Nanobody edits at the surface of a bacterial cupin

Target, a cupin from Pseudomonadota: MARKGKDKKPERKVKPTAAIRPAATVIWDEPPAHYGGAFSKLLVRPESCGSKSIDYRISVYQPRAYVAPHKHRIQEQVYHVLEGEGLMELEGKRTVVRKDDVIFIPPGTEHALYNTGMTDIKFVVVTSPADE

Starting nanobody: QVQLQESGGGLVQPGGSLRLSCAASGSISDMLSLGWYRQDPGKGRELVALIFFDLPGEYAGSVKGRFTISRDNAKNTVYLEMSSLKPEDTAVYYCNAMRLLRSGRAQDFWGQGTQVTVSS

Predicted starting complex, target first:
């Protein structure tokens, strides 16, 4: 009987180092399950600044863009809307979110975010622990 | 597979009104979004009006207060009421519907477009 590939991903962490990062120098990425022009800049991660627990990113979703319903086993998240508006879905319940709304998402909570407006929504996402 | 067919375009004087219709070959009641785009020659399509889920319509700043998007789910039809038309509203107008699939992916459907020309 053969064990299926249970190897851990290669470790890509770097030594924790204090840093000031101009966001303009960080590329946009389109993460899995993000559709329609849902982009993020991964600003603080174990593999960039050597963070131990924190993933800090800025996300911008174009009109109609979204992240599909999903959940995290152990990670908690905070979304903080900086510009625009969208529809936050928490366990199937939909609520409009606007500038300066803060959304706490505990582990195991199914969530999605849709840009239902005509302009970009820009928001911070903080996740801890940074990896599962 | 949903097919979309626009109608109601034409030539109109500045200040005039038109109603665009978009007939769908299937149900529109469960679409993630319904919208109208417009396109000038040589340019990309511009989103001008959007209904997401069952929310009130949203509009581009250039048309807000003059255009109204609506739908009739019983007739599987999306409308764009256009008033106070200006020469800069001249474009081909496209209907769009977006379905959310079980996989989480979006499936877009587009009409062929209808010409709106605003000229003296």
């Amino acid at each position: 009987m053969a064990r299926k590939g249970k190897d851990k991903k290669p470790e890509r962490k770097v030594k924790p180092t204090a840093a000031i990062r101009p966001a303009a120098t960080v590329i946009w990425d389109e993460p899995p399950a993000h559709y329609g022009g849902a982009f993020s800049k991964l600003l603080v991660r174990p593999e960039s600044c050597g963070s131990k627990s924190i993933d800090y990113r800025i996300s911008v979703y174009q009109p109609r863009a979204y992240v599909a319903p999903h959940k995290h086993r152990i990670q908690e998240q905070v979304y903080h809307v900086l510009e625009g508006e969208g529809l936050m879905e928490l366990e199937g319940k939909r609520t409009v979110v606007r500038k300066d709304d803060v959304i706490f998402i505990p582990p195991g909570t199914e969530h999605a975010l849709y840009n239902t407006g005509m302009t970009d929504i820009k928001f911070v996402v903080v996740t801890s622990p940074a990896d599962e | 597979q949903v097919q979309l067919q626009e109608s109601g375009g034409g030539l109109v004087q500045p200040g005039g009104s038109l109603r665009l219709s978009c007939a769908a070959s299937g149900s529109i009641s469960d679409m993630l979004s319904l919208g109208w785009y417009r396109q000038d020659p040589g340019k990309g399509r511009e989103l001008v009006a959007l209904i997401f889920f069952d929310l009130p319509g949203e509009y581009a700043g250039s048309v807000k207060g003059r255009f109204t998007i609506s739908r009739d789910n019983a007739k599987n039809t999306v409308y764009l009421e256009m008033s106070s038309l200006k020469p800069e509203d001249t474009a081909v107008y496209y209907c769009n519907a977006m379905r959310l699939l079980r996989s989480g992916r979006a499936q877009d459907f587009w009409g062929q477009g209808t010409q709106v020309t605003v000229s003296s």

The site spans the target's strand residues Arg64, Tyr66, Glu85, Leu87, Arg94 and Tyr114, and loop residues including Tyr35, Pro69, Thr116 and Met118. The nanobody meets it with all three binding loops (CDR1 to CDR3) and some framework. Numbering runs sequentially along each chain, not by an antibody scheme. All structures and outcomes here are computed predictions, judged at the interface rather than measured.

Mutant 1. Changing leucine 32 to methionine in CDR1 scores above the starting design and becomes the running best. Both side chains lie against the target's Tyr66 and Tyr114, while the binder's Leu50 loses contact with target Met118. Flexible methionine may fit the rings better, though the contacts alone do not explain the gain.

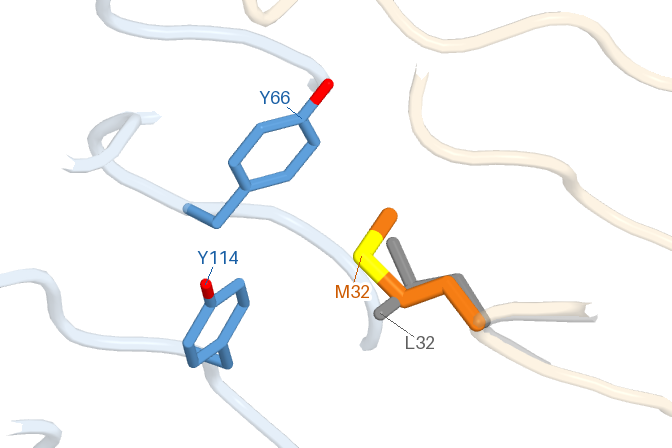
Leucine 32 to methionine beside Tyr66 and Tyr114, with the old side chain gray, the new one orange and target residues blue. Here and below, any dashes link polar atoms that lie close in one sampled model; the text goes by what most predictions agree on, which may be fewer bonds.

Mutant 2. Glutamate 58 to lysine, in CDR2, scores level with the running best and is not kept. A like-charge pairing with the target's Glu85 becomes a salt bridge, and contact with its Met118 remains. The bridge may gain little because both charges must give up water to form it.

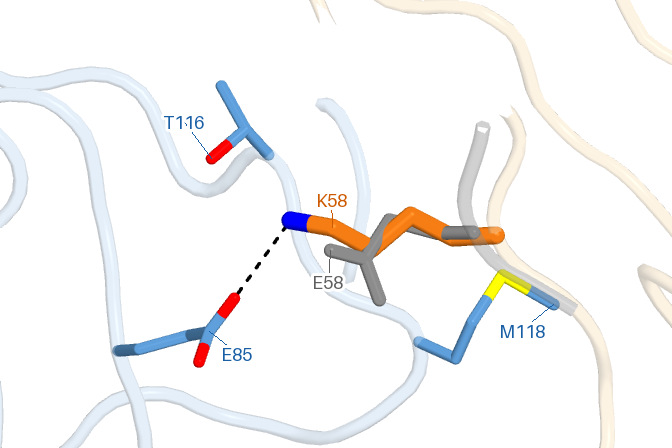
Glutamate 58 to lysine, with target Glu85, Thr116 and Met118.

Mutant 3. Asparagine 96 to glycine with arginine 105 to histidine, both in CDR3, scores below the running best. Histidine keeps arginine's contact with target Tyr35 and removes a positive charge near target Lys6. Glycine gives up a marginal contact with the target's Arg64, which the binder's Met98 also stops touching. Looser packing there may be the cost, but neither edit is isolated.

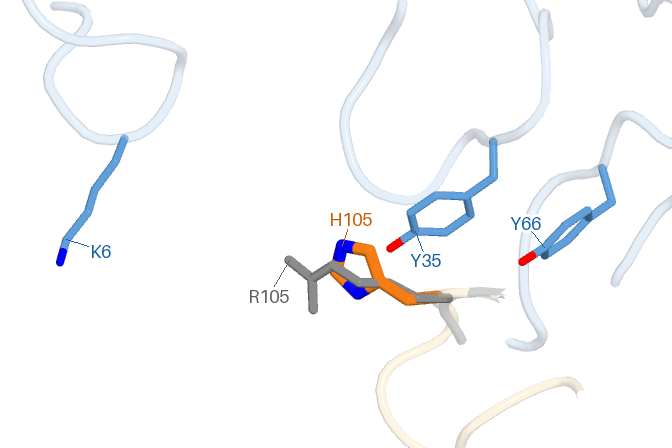
Arginine 105 to histidine, with target Lys6, Tyr35 and Tyr66.

Mutant 4. Combining serine 33 to tyrosine in CDR1 with phenylalanine 52 to tyrosine in CDR2 scores far below the running best. Tyr33 presses against the target's Arg64, which serine only grazed. Tyr52 gains a hydrogen bond to the backbone of target Asn115 and keeps Thr116, but leaves Arg64 and Tyr114. The binder's Leu50 and Ala106 also lose packing, suggesting that the added bulk displaces a good fit.

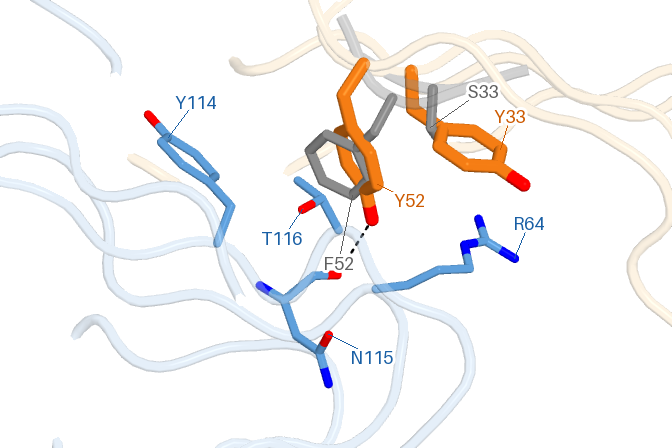
Phenylalanine 52 to tyrosine and serine 33 to tyrosine, with target Arg64, Tyr114, Asn115 and Thr116.

Mutant 5. With methionine 32 to tyrosine and alanine 106 to tryptophan in CDR3, the design falls far below the running best. The complex cannot be modelled reliably, so the new contacts are unknown. Both original residues lie against the target's Tyr66, where two large rings may not fit.

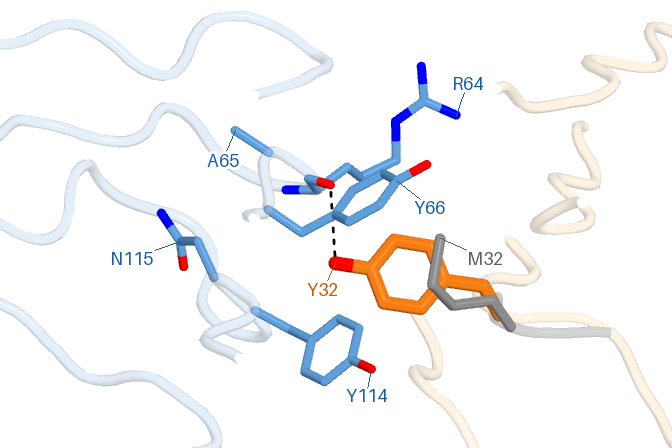
Methionine 32 to tyrosine, with target residues including Tyr66 and Tyr114.

Mutant 6. Leucine 50 to isoleucine, in CDR2, scores below the running best. The residue still touches the target's Arg64. The binder's Phe100 position, here a leucine, gains target Tyr114, but binder residues Phe52, Met98 and Ala106 lose packing with Tyr114, Arg64 and Tyr66 respectively. Branching nearer the backbone seems to shift the surrounding fit.

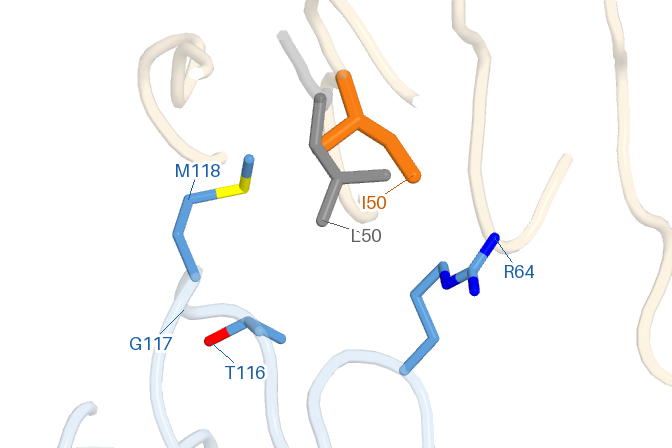
Leucine 50 to isoleucine, with target Arg64, Thr116, Gly117 and Met118.

Mutant 7. Tyrosine 59 to serine in CDR2, together with alanine 106 to serine, scores above the running best, and both edits carry forward. Position 59 only brushes target Met118 before and after, while the binder's Leu50 regains contact with that residue. Ser106 preserves alanine's packing and backbone hydrogen bond with target Tyr66 and adds a second bond. That small hydroxyl is a plausible source of the gain, though it is not tested alone.

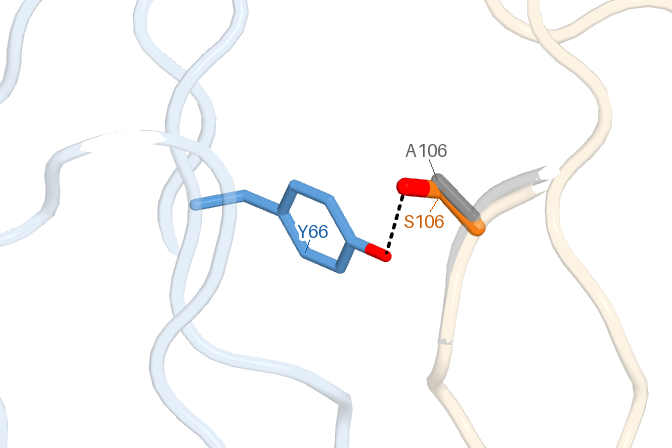
Alanine 106 to serine, with target Tyr66.

Mutant 8. Pairing glutamate 58 to lysine with leucine 100 to phenylalanine in CDR3 scores above the running best and replaces it. Lys58 forms its salt bridge with the target's Glu85 and now also hydrogen bonds to the Thr116 backbone. Where leucine touched only target Tyr66, the broader Phe100 reaches Pro69 and Tyr114 too. Lysine alone made no difference earlier, which points toward the ring, but its new bond may contribute.

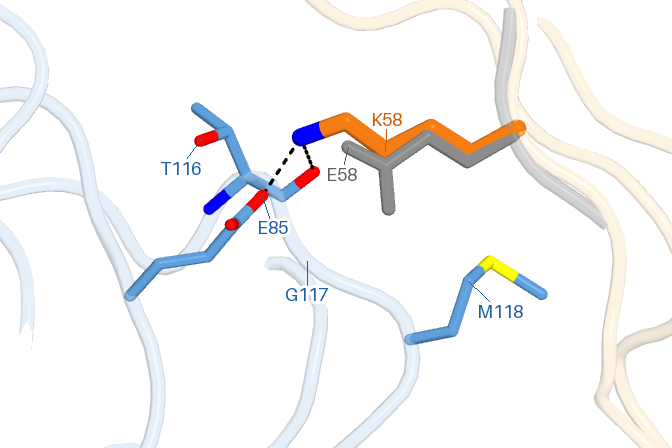
Glutamate 58 to lysine, with target Glu85, Thr116, Gly117 and Met118.

Mutant 9. Methionine 98 to arginine, in CDR3, scores about even with the running best, which stands. Arginine retains the packing against the target's Arg64 and adds a hydrogen bond to its backbone, while binder Tyr37 and Asn96 also gain contacts there. Bringing two positive charges together may cancel these gains.

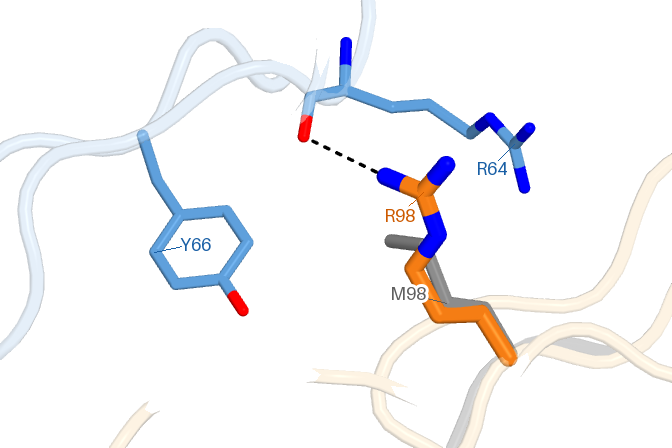
Methionine 98 to arginine, with target Arg64 and Tyr66.

Mutant 10. The edit of phenylalanine 52 to tryptophan scores below the running best. The larger ring keeps the target's Arg64, Tyr114 and Thr116 and adds Asn115. However, the binder's Leu50 loses Arg64, and its Leu55 and Lys58 lose their contacts with Thr116. Tryptophan appears to make room at its neighbours' expense.

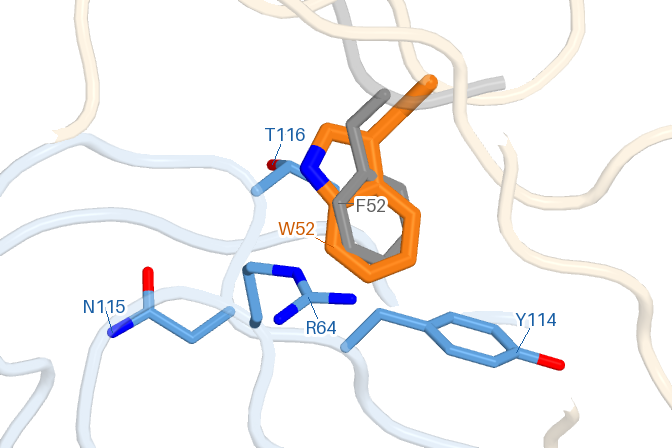
Phenylalanine 52 to tryptophan, with target Arg64, Tyr114, Asn115 and Thr116.

Mutant 11. Serine 59 to leucine leaves the score essentially unchanged and is not adopted. Like tyrosine and serine before it, leucine only skims the target's Met118, so this position seems peripheral.

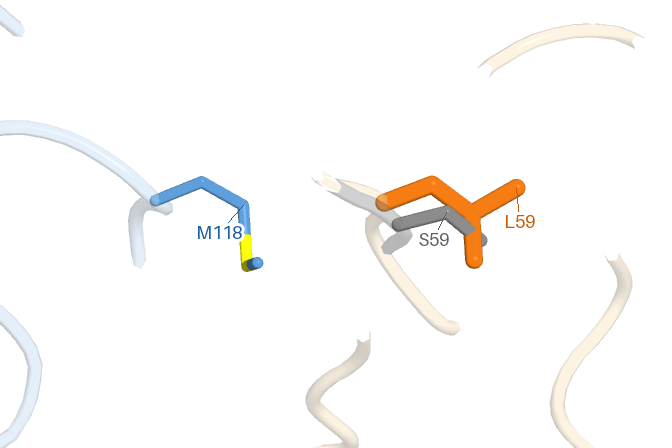
Serine 59 to leucine, with target Met118.

Mutant 12. Phenylalanine 52 to histidine with serine 106 to isoleucine lands far below the running best. The smaller, more polar histidine keeps the target's Arg64 and Thr116 but loses Tyr114. Isoleucine still touches target Tyr66 but forfeits both hydrogen bonds. The binder's Phe100 and Arg105 also lose contacts, and new ones from its Tyr37, Leu47 and Asn96 apparently cannot compensate.

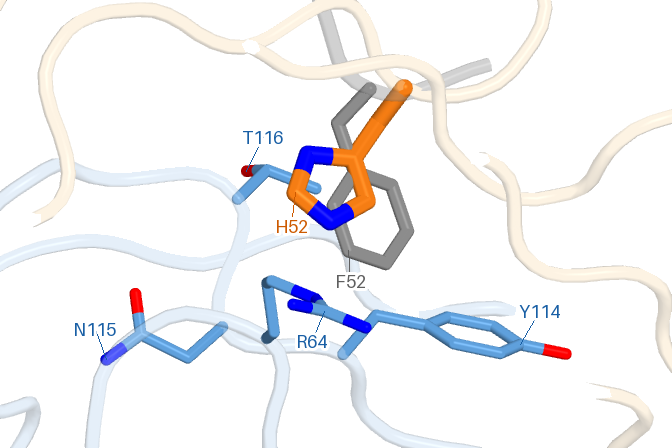
Phenylalanine 52 to histidine, with target Arg64, Tyr114, Asn115 and Thr116.

Mutant 13. A design carrying phenylalanine 100 to valine and arginine 105 to leucine scores far below the running best. Leucine preserves the contact with target Tyr35, but the short valine reaches only Tyr66, giving up Pro69 and Tyr114. The binder's Phe52 also loses Tyr114, and its Ser106 loses one bond to Tyr66. Poorer coverage of these tyrosines probably contributes.

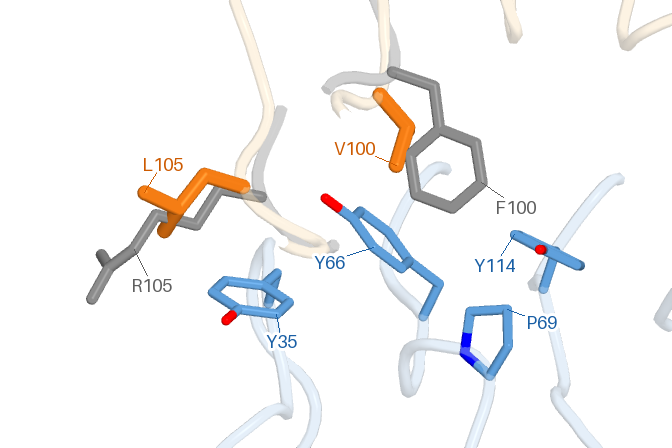
Phenylalanine 100 to valine and arginine 105 to leucine, with target Tyr35, Tyr66, Pro69 and Tyr114.

Mutant 14. Aspartate 108 to glycine, in CDR3, scores below the running best. The salt bridge to the target's Arg64 disappears, and glycine makes no lasting contact. Binder Tyr37 and Asn96 gain contacts with Arg64, but these neutral partners seem a poor substitute for a negative charge.

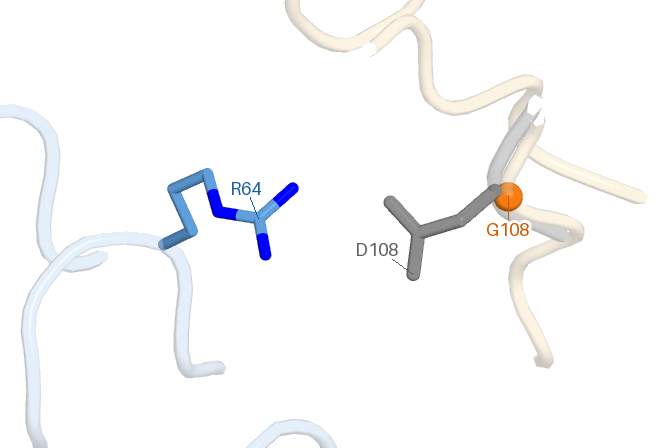
Aspartate 108 to glycine, with target Arg64.

Mutant 15. Phenylalanine 100 to valine, this time with serine 103 to isoleucine in CDR3, comes in below the running best. Ile103 grazes target Tyr35, where serine made no steady contact. Valine scarcely reaches the target's Tyr66 and misses Pro69 and Tyr114, and the binder's Ser106 again loses a bond. Both valine mutants thus suggest that position 100 benefits from a larger side chain.

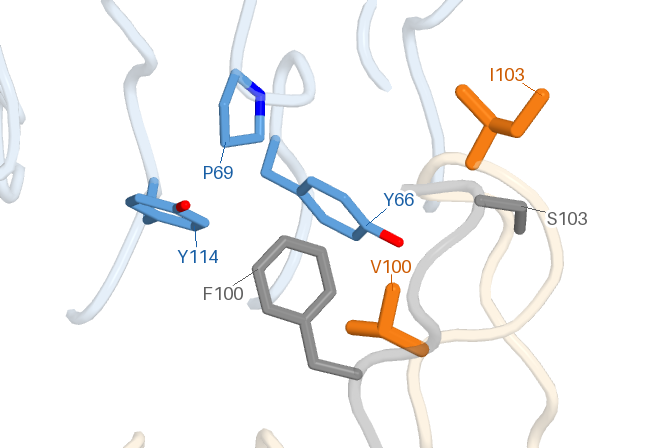
Phenylalanine 100 to valine and serine 103 to isoleucine, with target Tyr66, Pro69 and Tyr114.

Mutant 16. Asparagine 96 to glutamine plus serine 106 to isoleucine scores far below the running best. The longer glutamine turns a marginal contact with target Arg64 into a hydrogen bond. As in mutant 12, Ile106 loses both bonds to the target's Tyr66, and the binder's Phe100 loses target Tyr114. The repetition implicates isoleucine, although it is never tested alone.

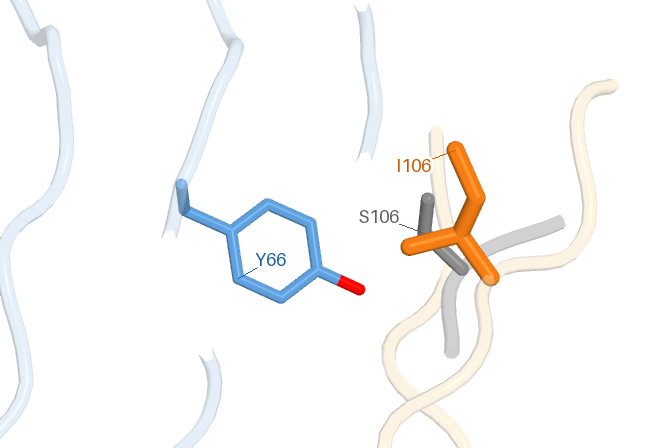
Serine 106 to isoleucine, with target Tyr66.

The best design overall is mutant 8, which carries Met32, Lys58, Ser59, Phe100 and Ser106. It scores far above the start, and its interface is predicted with confidence.

Final nanobody: QVQLQESGGGLVQPGGSLRLSCAASGSISDMMSLGWYRQDPGKGRELVALIFFDLPGKSAGSVKGRFTISRDNAKNTVYLEMSSLKPEDTAVYYCNAMRFLRSGRSQDFWGQGTQVTVSS

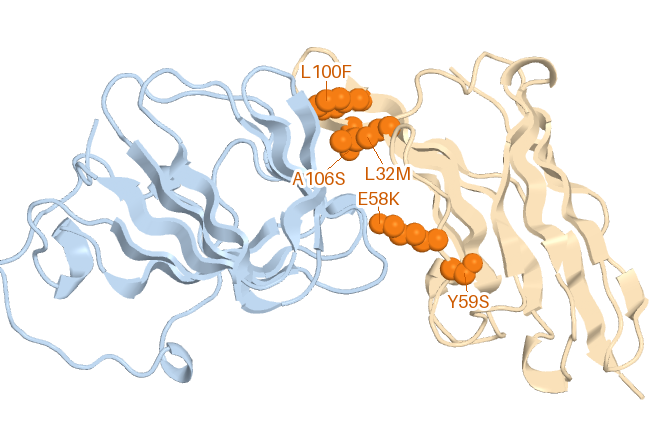
The final complex, with the target pale blue, the binder pale orange and side chains that differ from the start as orange spheres.

The predictions favor a binder that covers the target's Tyr66 and Tyr114 with methionine at 32 and phenylalanine at 100, and that hydrogen bonds to Tyr66 through the backbone of Gly104 and a small residue, preferably serine, at 106. Around the target's Arg64, they favor a negative charge at 108, leucine at 50 and phenylalanine at 52. The binder's Phe53 and Leu55 cover target Leu87 but remain untested. Lysine at 58 complements target Glu85 without a clear benefit alone, and position 59 is tolerant. The predictions argue against bulk at 106, other rings at 52, isoleucine at 50, valine at 100 and removing the charge at 108, though several of these appear only in paired edits.